The binder covers a surface made mostly of loops on a TonB C-terminal domain-containing protein from unclassified Puniceicoccaceae. Charged and nonpolar side chains mingle there with exposed backbone. The binder is a nanobody of 126 residues, and both chains are numbered sequentially.

Target sequence: MSAAFGLGGFSTRPDAMAEMKEFFMVSELDEKPRMINFVRPEKPFLLRKDRVSGYTRVRFRVDENGDMLRIERFTETTHPILEDSVRAVFKRWKMTEPRKNGRPVKAIVELPIKF

Starting nanobody: QVQLVESGGGLVQAGDSLRLSCAASGRTFSTADYGWFRQALGKEREFVAVILSSRGRTYYTDSVKGRFTISRDNAKNTVYLQMNSLKPEDTAVYYCARIRDDPVGNIQSVDLYDYWGQGTQVTVSS

At the outset, the binder's CDR1 forms a salt bridge from Asp33 to target Arg34. CDR2 meets target Glu31, Ile36, Thr96 and Arg99, while CDR3 runs along target Arg34 to Phe38. All structures and outcomes here come from computation, and none from measurement. Each round modifies the baseline, the best design up to that point.

## Round 1: S54A, R55G, R57N

Carrying these CDR2 replacements, the binder is predicted to outperform the starting design by far. Binder Arg55 originally lies near target Arg99, and glycine probably relieves that repulsion. Asn57 hydrogen-bonds to target Glu31 and the Glu97 backbone, where arginine only grazed Glu97. Ala54 uses its backbone to keep a bond to Glu31. The pose also shifts, so no single replacement can claim the gain. All three enter the baseline.

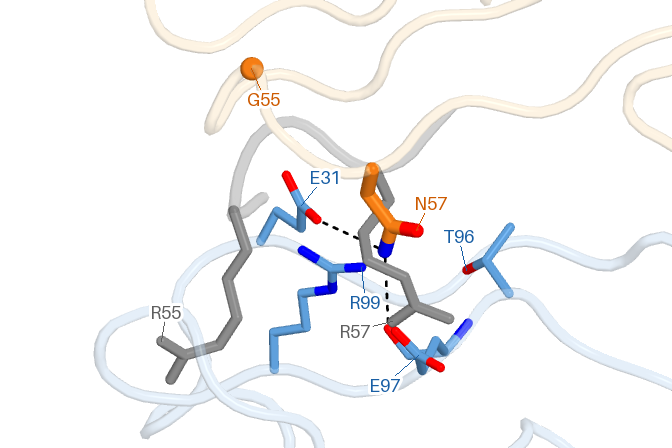
R57N and R55G near target Glu31, Glu97 and Arg99, with the old binder overlaid on the new pose, old side chains gray, new ones orange and target residues blue. Throughout, dashed lines are the polar contacts of just the one model drawn; the text goes by what most predictions agree on, which may be fewer bonds.

## Round 2: L52I, N57Y, I99S

The predicted effect of these replacements on binding is strongly negative. In CDR2, Tyr57 still rests against target Arg99 but loses the asparagine's hydrogen bonds, and Ile52 trades target Glu31 and Thr96 for Arg34. In CDR3, Ser99 gives up the isoleucine's contact with Arg34. Binder Ala54 and Tyr59 also lose hydrogen bonds, suggesting a wider loosening of CDR2.

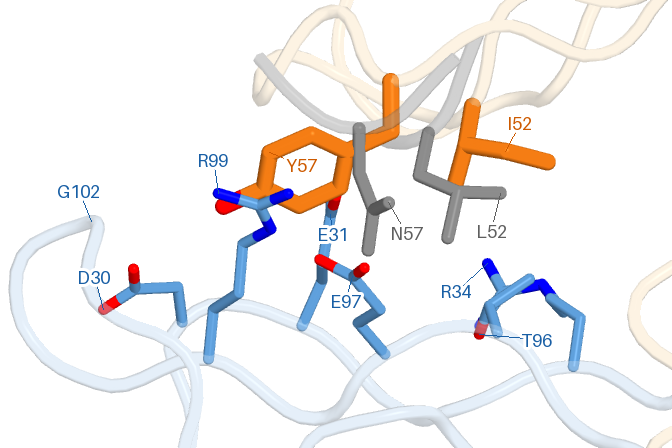
N57Y and L52I near target Glu31, Arg34, Glu97 and Arg99.

## Round 3: G56S, Y59L, I107G

With these replacements, the modelled interaction is far weaker than the baseline's, and no reliable pose emerges. In the baseline, binder Gly56 and Tyr59 hydrogen-bond to target Arg99 and the Glu97 backbone, respectively. Binder Ile107 lies against target Arg34 and Ile36, nonpolar contact that glycine cannot supply.

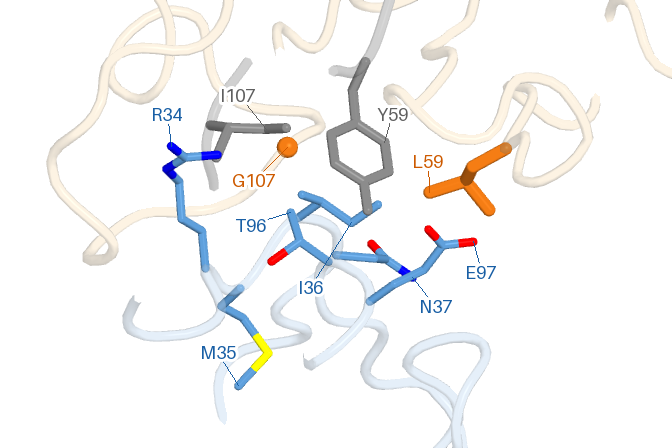
I107G and Y59L near target Arg34, Ile36 and Thr96.

## Round 4: N57R, V104Y, N106D

This mutant should bind much less avidly than the baseline. Binder Arg57 gains a salt bridge with target Glu97, but loses the asparagine's hydrogen bonds and brings positive charge near target Arg99. In CDR3, Tyr104 moves from target Phe38 to Val109 and Leu111, while Asp106 retains backbone hydrogen bonding. The changes at position 57 are a plausible cost.

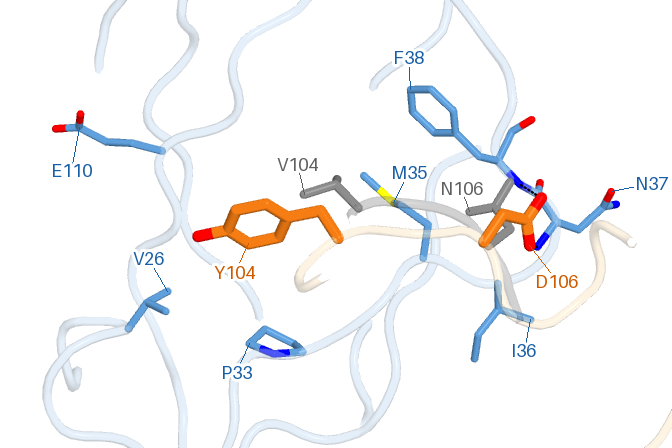
V104Y and N106D near target Met35, Asn37 and Phe38, with the old binder overlaid on the new pose.

## Round 5: N57S, N106D, Q108D

This variant is predicted to fall far short of the baseline, and its placement is uncertain. Serine may be too short to bridge target Glu31 and Glu97 as binder Asn57 does. Binder Asn106 and Gln108 hydrogen-bond to the target backbone at Phe38 and Ile36, and aspartate lacks their side-chain donor groups.

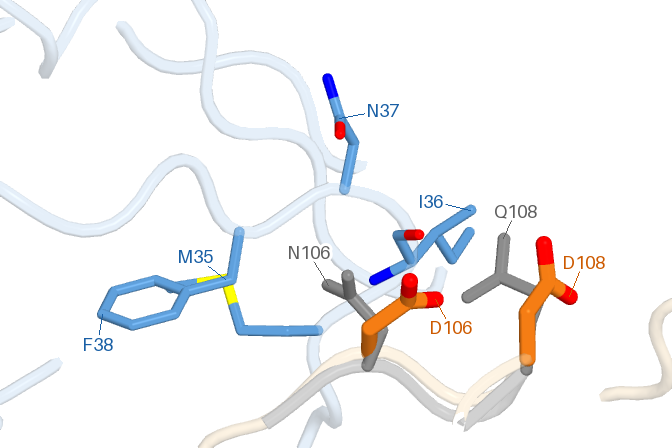
N106D and Q108D, overlaid on the baseline pose, near target Ile36, Asn37 and Phe38.

## Round 6: D33G, N57G, I107V

The computed effect on binding is sharply negative, leaving no dependable pose. The glycines remove the binder side chains that pair with target Arg34 and Glu31. Valine also trims binder Ile107, which lies against target Arg34 and Ile36.

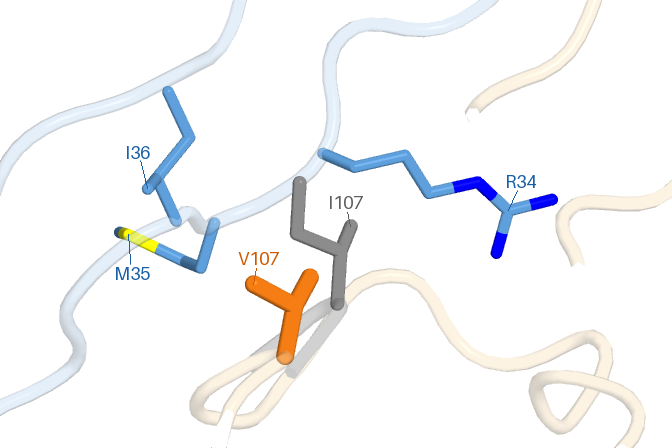
I107V beside target Arg34, Met35 and Ile36.

## Round 7: D101F, D102P, I107V

Carrying these CDR3 replacements, the binder forms a far weaker predicted interaction, with no well-defined geometry. In the baseline, binder Asp101 bonds through its backbone to target Lys32, which Asp102 merely brushes. Proline may distort the loop, although the shortening of binder Ile107 could also contribute.

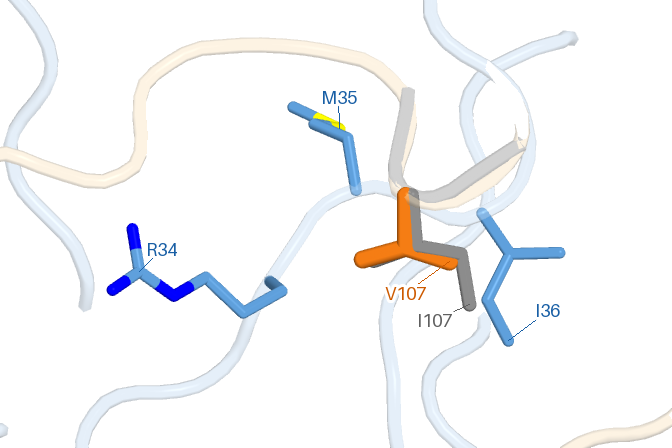
I107V, overlaid on the baseline pose, beside target Arg34, Met35 and Ile36.

## Round 8: A54T, Y59R, R100H

This mutant is expected to bind far less tightly and cannot be placed reliably. Arginine puts a charge where binder Tyr59 meets target Ile36 and Thr96, possibly a poor fit. Binder Ala54 and Arg100 bond to target Glu31 and Arg34 through their backbones, so those contacts say little about side-chain preferences.

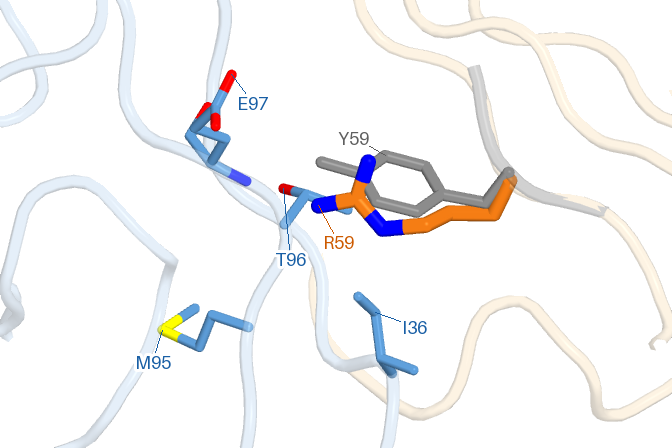
Y59R, overlaid on the baseline pose, near target Ile36, Thr96 and Glu97.

## Round 9: D33Y, L52A, V104I

In the model, this binder greatly underperforms the baseline. Binder Tyr33 hydrogen-bonds to target Thr96 and the Lys32 backbone, but forfeits the salt bridge with Arg34. Binder Ala52 keeps target Glu31 and releases Thr96, while Ile104 adds target Leu111 to Phe38. The new contacts apparently fail to repay the losses.

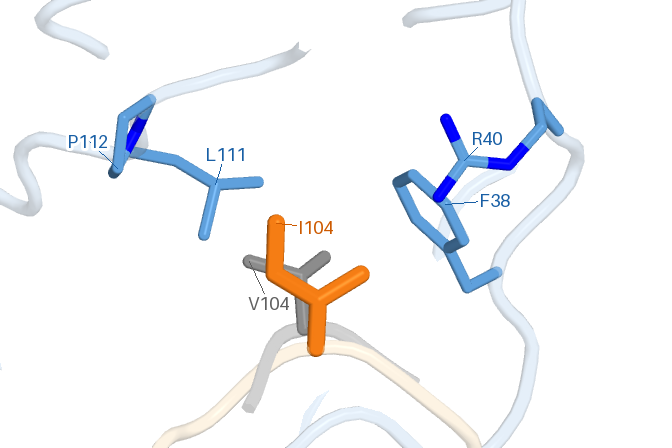
V104I near target Phe38, Leu111 and Pro112.

## Round 10: L52Q, D102S, N106R

The predicted effect is strongly negative, and no convincing complex forms. Polar glutamine replaces binder Leu52 against target Glu31 and Thr96, and bulky arginine may not fit where binder Asn106 meets target Asn37 and Phe38. Binder Asp102 has little contact to lose.

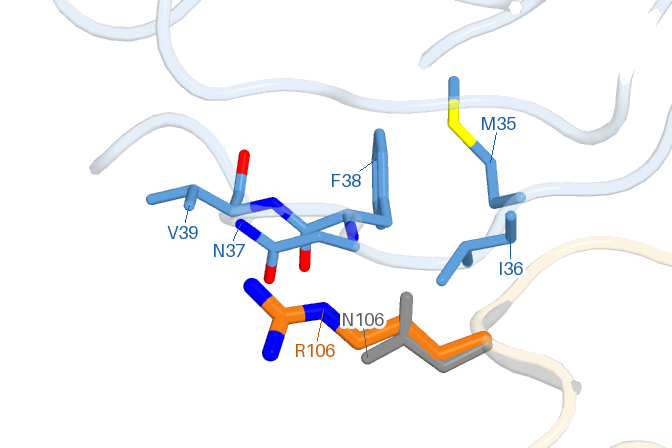
N106R, overlaid on the baseline pose, near target Asn37 and Phe38.

## Round 11: L52G, Y59V, I99L

With these replacements, the predicted interaction is stronger than the baseline's. Binder Gly52 gives up most of the leucine's contact, and Val59 keeps only target Ile36. Binder Leu99 lies against target Arg34 as isoleucine did. Meanwhile, the backbones of binder Gly55 and Gly56 gain hydrogen bonds to target Glu31, suggesting that reduced bulk lets CDR2 close around the glutamate. The three are carried forward together.

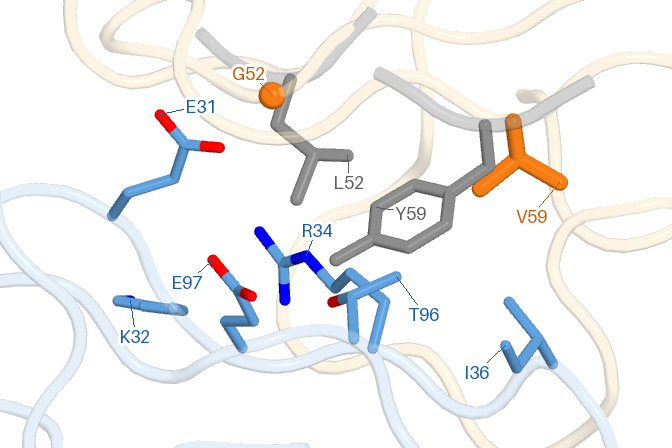
Y59V and L52G near target Glu31, Ile36 and Thr96.

## Round 12: D33Y, G56D, L99D

This mutant should bind much less avidly than the new baseline. Binder Asp56 and Asp99 form salt bridges with target Arg99 and Arg34, respectively, and binder Asp101 also pairs with Arg34. However, Tyr33 lacks the original salt bridge, and binder residues 54 to 56 lose their backbone bonds to target Glu31. The added ion pairs seem a poor exchange.

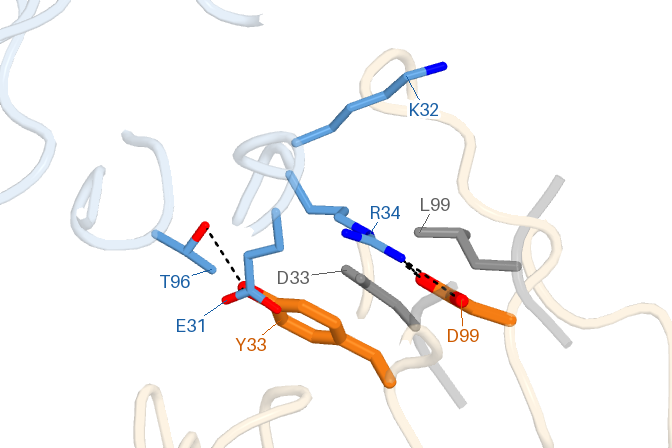
D33Y and L99D near target Glu31, Arg34 and Thr96.

## Round 13: L99V, P103T, G105E

This CDR3 variant is predicted to underperform the baseline. Binder Glu105 gains a salt bridge with target Arg40, and Asp101 gains one with Arg34. Yet Val99 and Thr103 largely abandon the leucine and proline contacts with Arg34, while binder Val59 and Gln108 stop packing against target Ile36. The lost packing probably outweighs the new charge pairs.

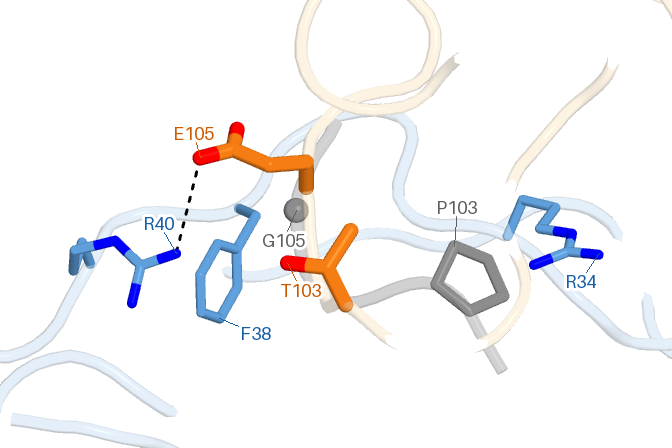
G105E and P103T near target Arg34, Phe38 and Arg40.

## Round 14: G52S, G56L, G105P

The modelled effect on binding is severely negative, with no trustworthy pose. Side chains at binder positions 52 and 56 may crowd the loop around target Glu31. Proline also restricts CDR3 where glycine skims target Met35 and Phe38.

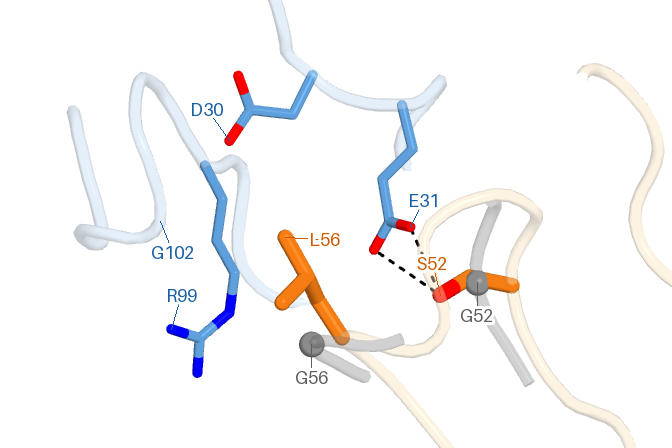
G56L and G52S near target Asp30, Glu31 and Arg99.

## Round 15: D33N, V59T, L99W

Carrying these replacements, the binder forms a much weaker computed interaction, and its position is unresolved. Asparagine removes the charge that binder Asp33 offers target Arg34, and tryptophan may be too large beside that arginine. Threonine adds polarity where binder Val59 meets target Ile36.

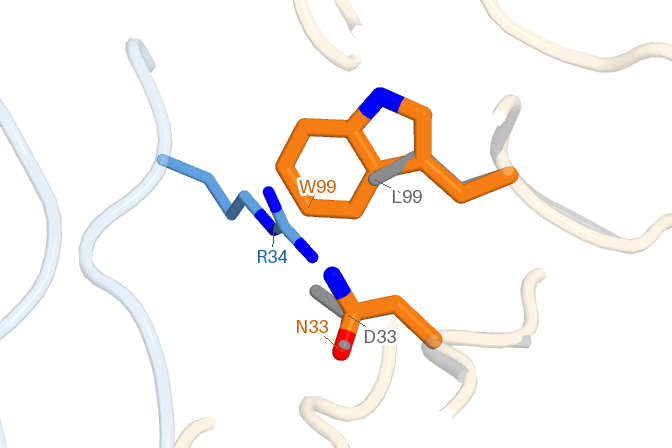
L99W and D33N, overlaid on the baseline pose, beside target Arg34.

## Round 16: A54S, N57S, I107G

This mutant should bind far less tightly, and its pose is unreliable. Serine restores the starting residue at binder position 54, next to target Glu31. The likelier costs are the binder's Asn57 amide, bridging target Glu31 and Glu97, and its Ile107 side chain, covering target Arg34 and Ile36.

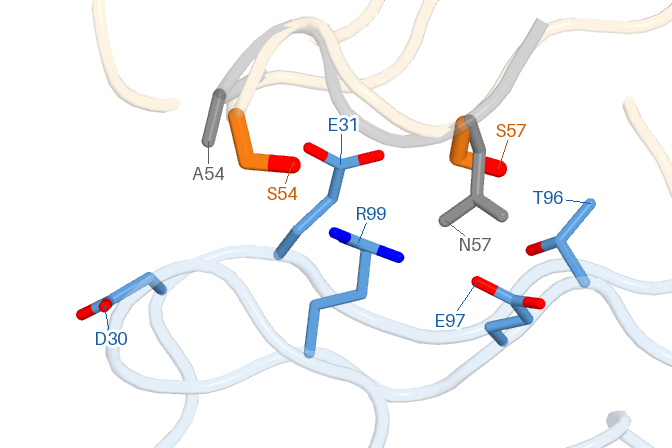
N57S and A54S, overlaid on the baseline pose, near target Glu31, Thr96 and Glu97.

## Round 17: D33S, G55D, G56Q

This variant is predicted to trail the baseline by far, with no credible pose. Serine cannot form the salt bridge to target Arg34. The two binder glycines bond to target Glu31 through their backbones, an arrangement that side chains may disturb and that Asp55 may oppose by charge.

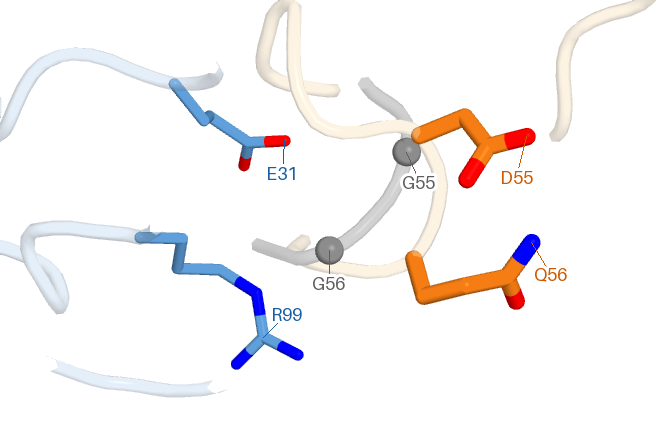
G56Q and G55D, overlaid on the baseline pose, near target Glu31 and Arg99.

## What the target asks of a binder

The best design comes from round 11 and carries L52G, S54A, R55G, R57N, Y59V and I99L. It is predicted to bind far better than the starting nanobody, with a confidently modelled interface.

Final sequence: QVQLVESGGGLVQAGDSLRLSCAASGRTFSTADYGWFRQALGKEREFVAVIGSAGGNTVYTDSVKGRFTISRDNAKNTVYLQMNSLKPEDTAVYYCARLRDDPVGNIQSVDLYDYWGQGTQVTVSS

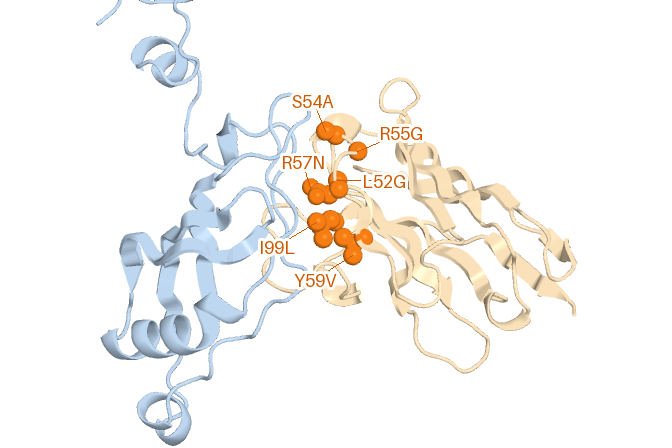
The whole final complex, with the target pale blue, the binder pale orange and side chains that differ from the start as orange spheres.

Since replacements always come in groups, preferences at single positions remain inferences. The predictions favor a compact CDR2 around target Glu31, with binder Gly52 leaving room and Ala54, Gly55 and Gly56 offering backbone hydrogen bonds. A neutral amide at binder position 57 links that glutamate to the target's Glu97 backbone.

At target Arg34, the predictions favor binder Asp33 for charge pairing, with Leu99, Pro103 and Ile107 for nonpolar contact. Binder Val59 and Ile107 cover target Ile36, and Val104 meets target Phe38, Leu111 and Pro112. The binder's Asn106, Gln108 and Ile107 backbone hydrogen-bond to the target backbone from Met35 to Phe38.

The predictions disfavor positive charge near target Arg99, added bulk in the binder's CDR2 turn, loss of its Asp33 or Asn57, and shortening of its Ile107. New salt bridges do not appear to compensate for lost hydrogen bonds or close packing.